# Minibinder substitutions against HypA

Target, the hydrogenase maturation factor HypA from a Deltaproteobacteria bacterium: MHEFSLAQSVVETVLQVAAQHGASAVEEVNLEVGEVALVNMQQLEWHIRMLTQDTLADGARLSWTSVPATILCLECGYQGEVRHRELDPSSHWEMPIFECPACESPNTRILSGRELRIVDIQARFPQEREADNA

Starting minibinder, 80 residues: GEEDEKYDVVLRLRFRAAENEEGEEEPVVAVSQLVGGEWQPPTTMRLSEFERFMAALLKKAKKKPIKSEISPDAFRLFLQ

Predicted starting complex, target first:
């Protein structure tokens, strides 16, 4: 996983949207990250901060949430979120279980959970003053 | 005046797909404005309507239509 390449994709998309629609600044970007995307979010944030310097998104806040993976069971047809196993009660670490929650078959396919998604952006738009010449 | 009062509009923009009346997915934008420190309820509109909304809100001359529409997939980054 290359957090730098992912950060480049995020920043390019955000700046393209902001520029195309006349924003003067991007103030916040909200992301969703799949629990099996294997992204170090601290590293991603650091790269995004570096790549946004001197751009419309300079100083923008980055917010994110993890979303559960979903699977399709090829044996029974279950389609939905995976179950999780708590690895250490004291740490509250949980690991997704890719065996079907309905029939326990390991013959499952991940439908979602490997992606990062830009949920929304918050951007500032200057409102034009009326010109005083006709 | 050199330092006229600045007129900023702060928007929250969520680009996504939504099902239209005919059951087909189409690109939409949910738009919320920040007013008095509070986000107003979002208004969802088609991408083409969003372009007109922005032009009217910002009192800009209408720009040429953008040929390449923003796809909902532009906001989804797939990782292997």

The site combines a HypA strand, Glu115 to Gln127, with a helical face that includes Leu6, Thr13, Val17 and His21. The binder's first and fourth strands pair with that strand through backbone hydrogen bonds. All structures and binding changes here are computed, and none is measured in the lab. Each mutant is built on, and compared with, the best design so far, called the incumbent.

## The first strand and the loops

If the binder undergoes K6E, its complex with HypA is predicted to form about as readily. Binder Lys6 lies in a loop with no steady target contact, which may be why reversing its charge matters little. The mutant has no reliable pose, and the starting design remains the incumbent.

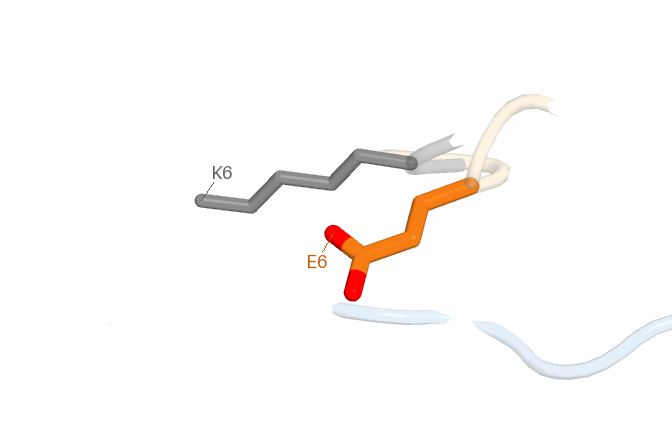
K6E, with no target residue near enough to draw; close-ups show old side chains in gray, new ones in orange and target residues in blue. Only one of the repeated predictions is pictured each time, with dashes for its possible hydrogen bonds; only those that persist from model to model count as bonds in the text.

If we introduce L13Q, R14V and L79Y, we expect looser binding. Binder Leu13 pairs with the backbone of target Ile121, Arg14 forms a salt bridge to target Asp120, and Leu79 rests on target Leu6. Valine cannot keep that salt bridge, but the mutant cannot be placed confidently, and no single substitution can be blamed.

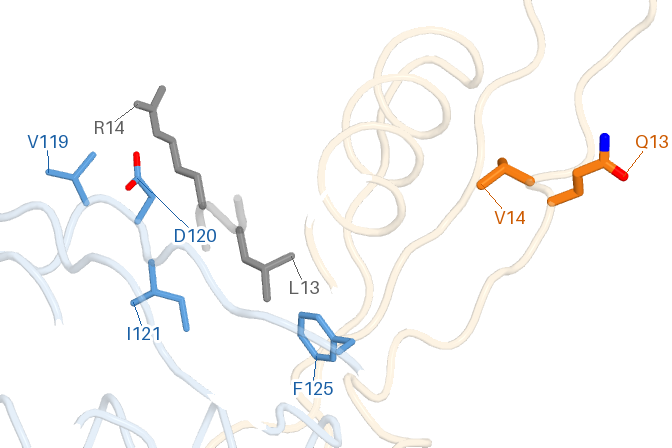
L13Q and R14V, overlaid on the earlier pose, with target Val119, Asp120, Ile121 and Phe125.

In the event of L13Q, K60D and F75G, predicted affinity decreases. Binder Phe75 covers target Thr13, Val17 and Ile118, while Lys60 only grazes target Gly22 and Glu128. Glycine removes a large hydrophobic surface, a plausible cost, though L13Q is shared with the previous mutant and the pose is again uncertain.

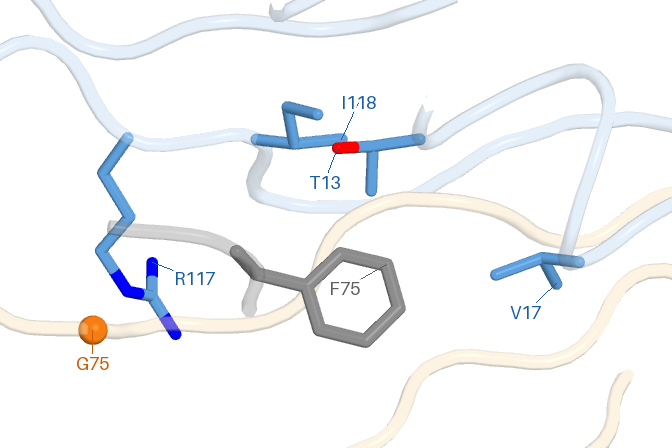
F75G, overlaid on the earlier pose, with target Thr13, Val17, Arg117 and Ile118.

For I66P, the predicted outcome is a large gain of affinity. Binder Ile66 leans on target Gln20, whereas the proline makes no steady contact, so contacts do not explain the gain. Proline restricts the backbone and may hold this loop in a useful shape. This mutant becomes the incumbent.

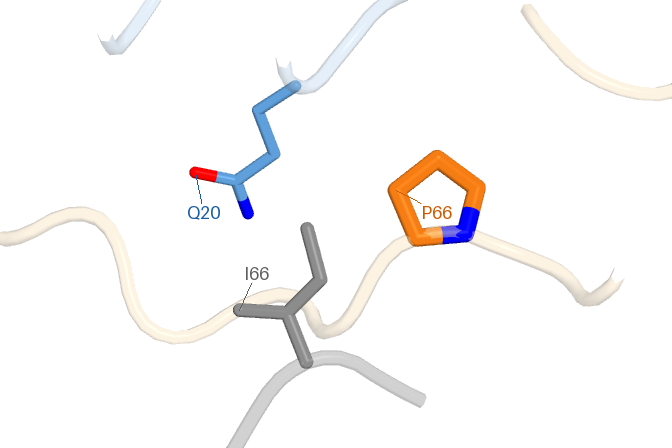
I66P beside target Gln20, with the old binder overlaid on the new pose.

If the binder undergoes K6H, the complex is predicted to form less readily. Binder Lys6 now brushes target Gln127, and histidine has no steady partner. Elsewhere, binder Leu77 loses target Ile118 and Leu79 gains target Arg114. These shifts do not clearly explain the loss, especially as glutamate was tolerated here earlier.

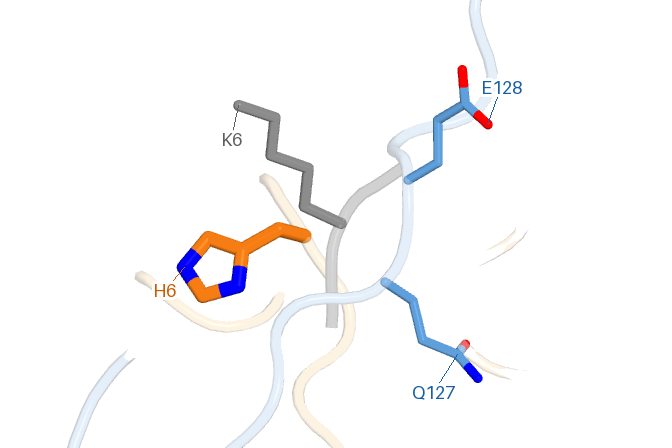
K6H with target Gln127 and Glu128.

## The fourth strand and the end of the binder helix

If we introduce E51K, K60H and L77F, we expect much looser binding. In the incumbent, helix residue Glu51 hydrogen-bonds to target His21, Lys60 skims target Pro126, and Leu77 sits against target Ser9, Val10 and Ile118. No dependable pose emerges. Charge reversal at 51 or crowding at 77 could contribute, but neither is isolated.

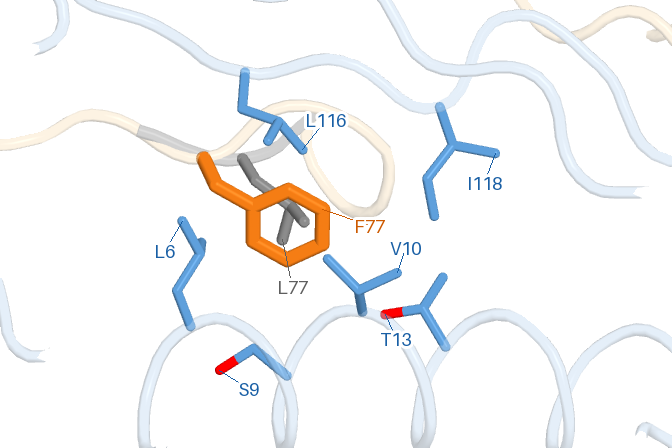
L77F with target Leu6, Ser9, Val10, Thr13, Leu116 and Ile118.

In the event of K60L, predicted affinity falls sharply. The binder's loop lysine hardly meets target Pro126, yet leucine leaves the complex without a convincing pose. The contacts do not account for this. Aspartate and histidine here also appear in losing mutants, so lysine may support the binder's local structure.

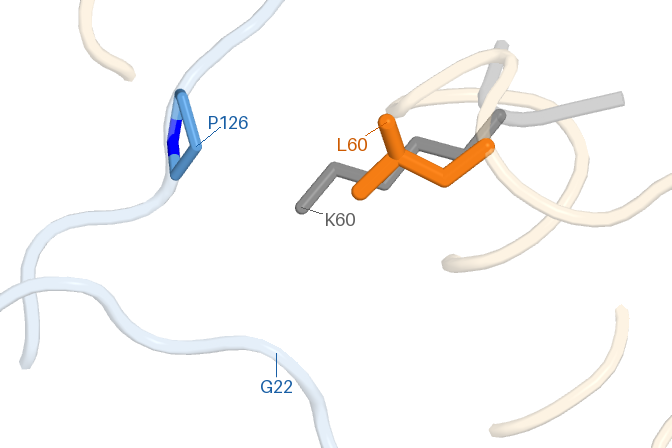
K60L with target Gly22 and Pro126.

For L77A, the predicted outcome is a loss of affinity. Binder Leu77 reaches target Ser9, Val10 and Ile118, but alanine touches only Thr13. New contacts elsewhere, including binder Leu57 on target Phe125, do not make up the difference. A methyl group is probably too small to fill this space between the target's helix and strand.

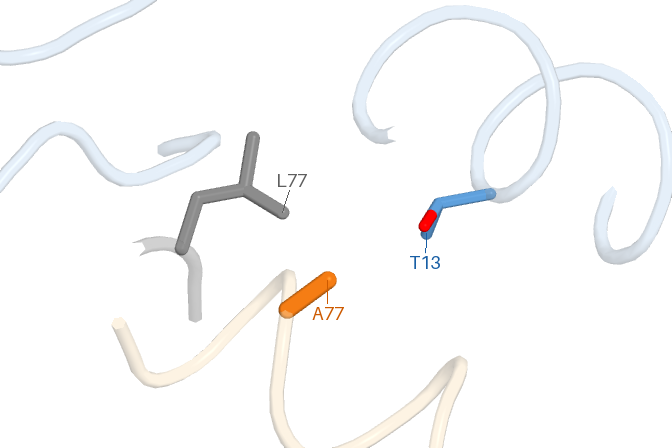
L77A beside target Thr13, with the old binder overlaid on the new pose.

## The target's helical face and neighbouring strand

If the binder undergoes F15L, the complex is predicted to form far less readily. Phe15, on the binder's first strand, lies against target Val17, and leucine keeps no steady contact. Binder Leu77 also slips off target Ile118. Hydrophobicity alone seems insufficient without the ring's reach.

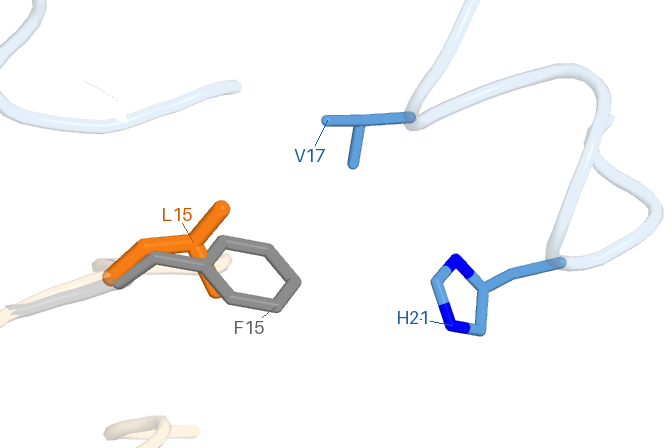
F15L with target Val17 and His21.

If we introduce M54H, I70E and L79Q, we expect much looser binding. In the binder helix, His54 keeps methionine's contact with target Phe125 and adds a hydrogen bond to the target His21 backbone. However, Glu70 gives up isoleucine's packing on target Val17, Gln20 and His21, and Gln79 loses leucine's contact with target Glu115. The salt bridge from binder Asp8 to target Arg124 also goes. Together, the polar replacements probably sacrifice too much packing.

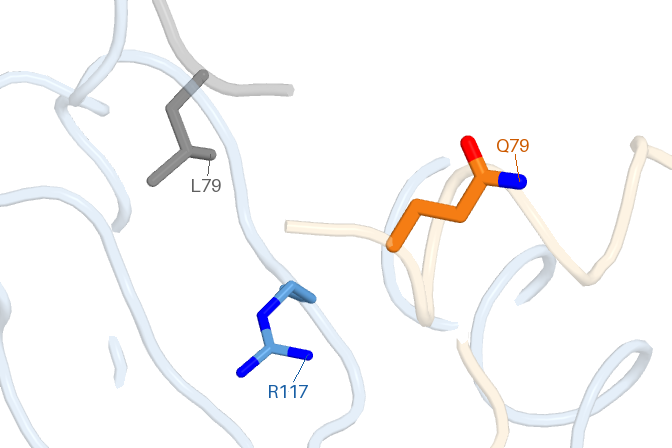
L79Q beside target Arg117, with the old binder overlaid on the new pose.

In the event of Y7H, E51Y and L77M, predicted affinity stays about the same. Binder His7 trades tyrosine's hydrogen bonds with target Gln127 for contact with Arg129, and Tyr51 drops glutamate's bond to target His21. Met77 keeps leucine's packing partners and pairs with the backbone of target Leu116. Flexible, hydrophobic methionine seems a workable stand-in, though gains and losses may cancel. The incumbent stays.

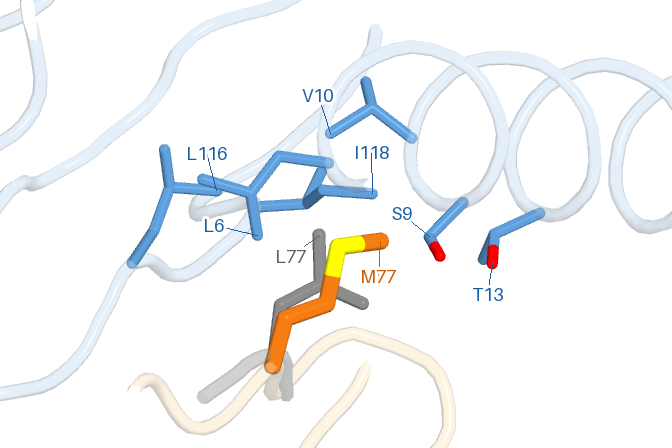
L77M with target Leu6, Ser9, Val10, Thr13, Leu116 and Ile118.

For V9Y, L11F and I70F, the predicted outcome is a loss of affinity. The binder's new rings at 9 and 11 preserve backbone pairing with target Phe125 and Ala123. Binder Phe70 keeps target Val17 but loses Gln20 and His21, and Leu77 leaves target Ile118. The added bulk may disturb the fit, though the substitutions cannot be separated.

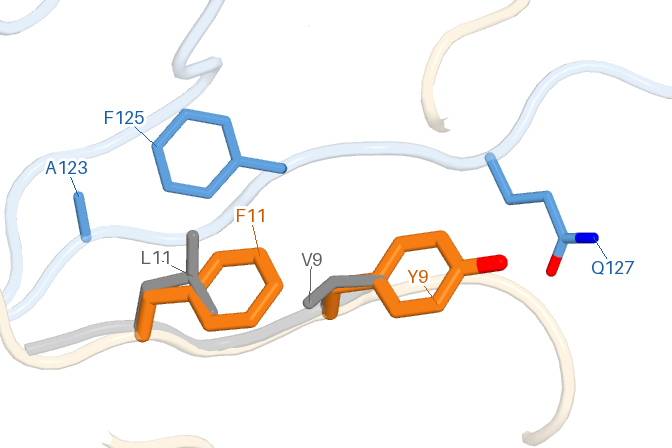
V9Y and L11F with target Ala123, Phe125 and Gln127.

## The binder helix and the paired strands

If the binder undergoes F50T, the complex is predicted to form more readily. Both side chains at this helix position touch target His21. With threonine, binder Phe15 gains hydrogen bonds to target Arg117 and Val119, and Arg14 settles against target Asp120, although the binder's Asp8 salt bridge and Leu77 contact with target Ile118 disappear. The smaller residue may let the strands pair further. This mutant becomes the incumbent.

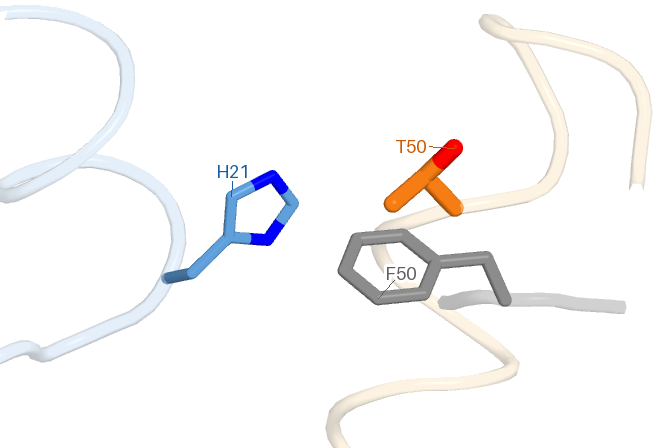
F50T with target His21.

If we introduce F15I, we expect much looser binding. Binder Phe15 now touches target Val17, Asp120 and Ile121 as well as making its backbone hydrogen bonds. Isoleucine retains only Val17, and binder Ala74 loses target Thr13. As with leucine, a smaller aliphatic group apparently cannot replace the ring.

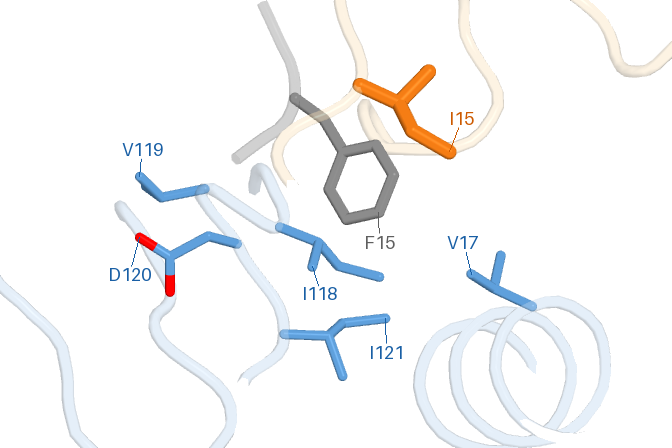
F15I with target Val17, Ile118, Val119, Asp120 and Ile121.

In the event of L13A, predicted affinity drops steeply. Binder Leu13 pairs with target Ile121 and packs against Phe125, whereas the alanine mutant has no trustworthy pose. Alanine can still make backbone hydrogen bonds, so the hydrophobic side chain probably matters. That also fits both losing mutants that carry L13Q.

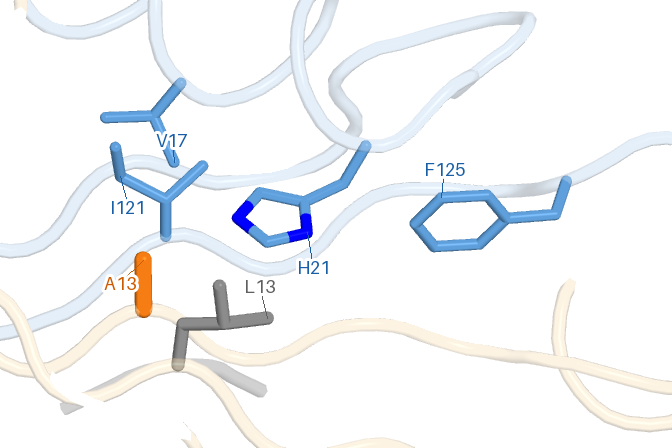
L13A with target Val17, His21, Ile121 and Phe125.

For E3L, V9L and F75L, the predicted outcome is little change in affinity. Binder Leu3 loses glutamate's salt bridge to target Arg129, and Leu9 keeps its backbone pairing with target Phe125. Leu75 merely grazes target Val17, giving up the ring's broad contact. Binder Leu13 and Phe15 gain contact with target His21, which may compensate, although Phe15 loses its backbone bonds. The incumbent stays.

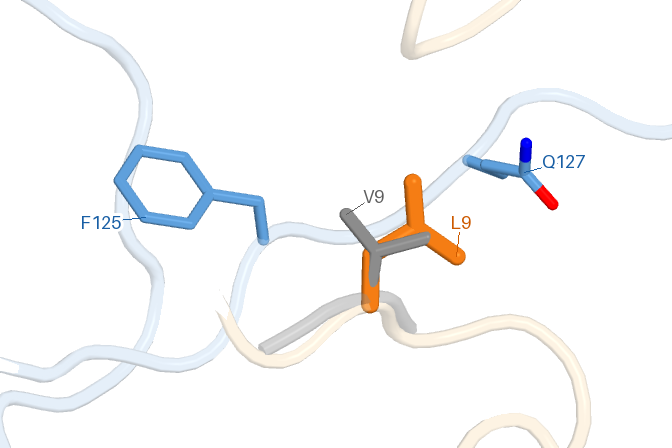
V9L with target Phe125 and Gln127.

If the binder undergoes D8I, E51H and L79V, the complex is predicted to form more readily. On the binder's first strand, Ile8 lies against target Arg124 and Pro126, where aspartate touched Phe125. His51, like glutamate, only skims target Gln20 and His21. Val79 keeps leucine's contacts with target His2, Leu6, Ala37 and Arg114 and adds Val39. Binder Leu58 also pairs with the backbone of target Glu128. Beta-branched residues favor extended backbones and may help at 8 and 79, but neither is tested alone. This mutant becomes the incumbent.

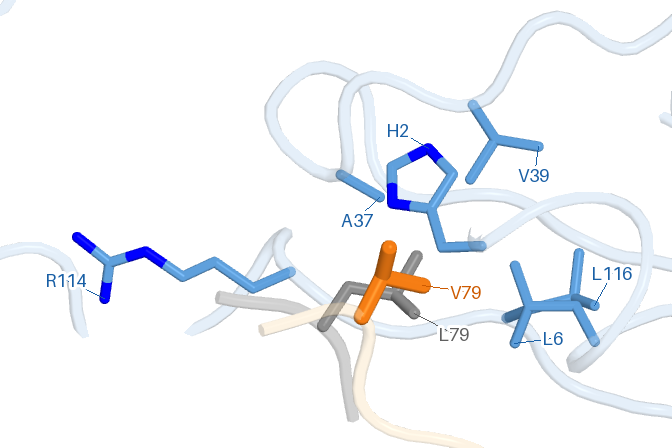
L79V with target His2, Leu6, Ala37, Val39, Arg114 and Leu116.

## What HypA asks of a binder

The best design carries D8I, F50T, E51H, I66P and L79V. It has a confidently modelled interface and is predicted to bind far better than the start.

Final sequence: GEEDEKYIVVLRLRFRAAENEEGEEEPVVAVSQLVGGEWQPPTTMRLSETHRFMAALLKKAKKKPPKSEISPDAFRLFVQ

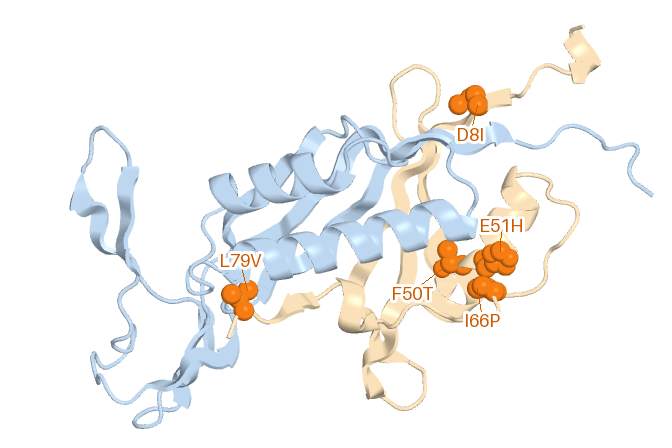
The final complex, with HypA in pale blue, the binder in pale orange and side chains that differ from the start as orange spheres.

The predictions favor backbone pairing along HypA's strand, supported by hydrophobic side chains. On the binder, they favor leucine at 13 against target Phe125, phenylalanine at 15 against target Val17 and Ile121, and leucine or possibly methionine at 77 near target Ser9 and Leu116. Proline at 66, threonine at 50 and lysine at 60 are also preferred, perhaps for indirect reasons. Support for isoleucine at 8 and 70 and valine at 79 comes only from combined substitutions.

The predictions disfavor shrinking binder positions 13, 15 or 77, replacing Lys60, and placing histidine at 6. Less certainly, they also disfavor polar residues at 70 and 79, and aromatic rings added together at 9, 11 and 70.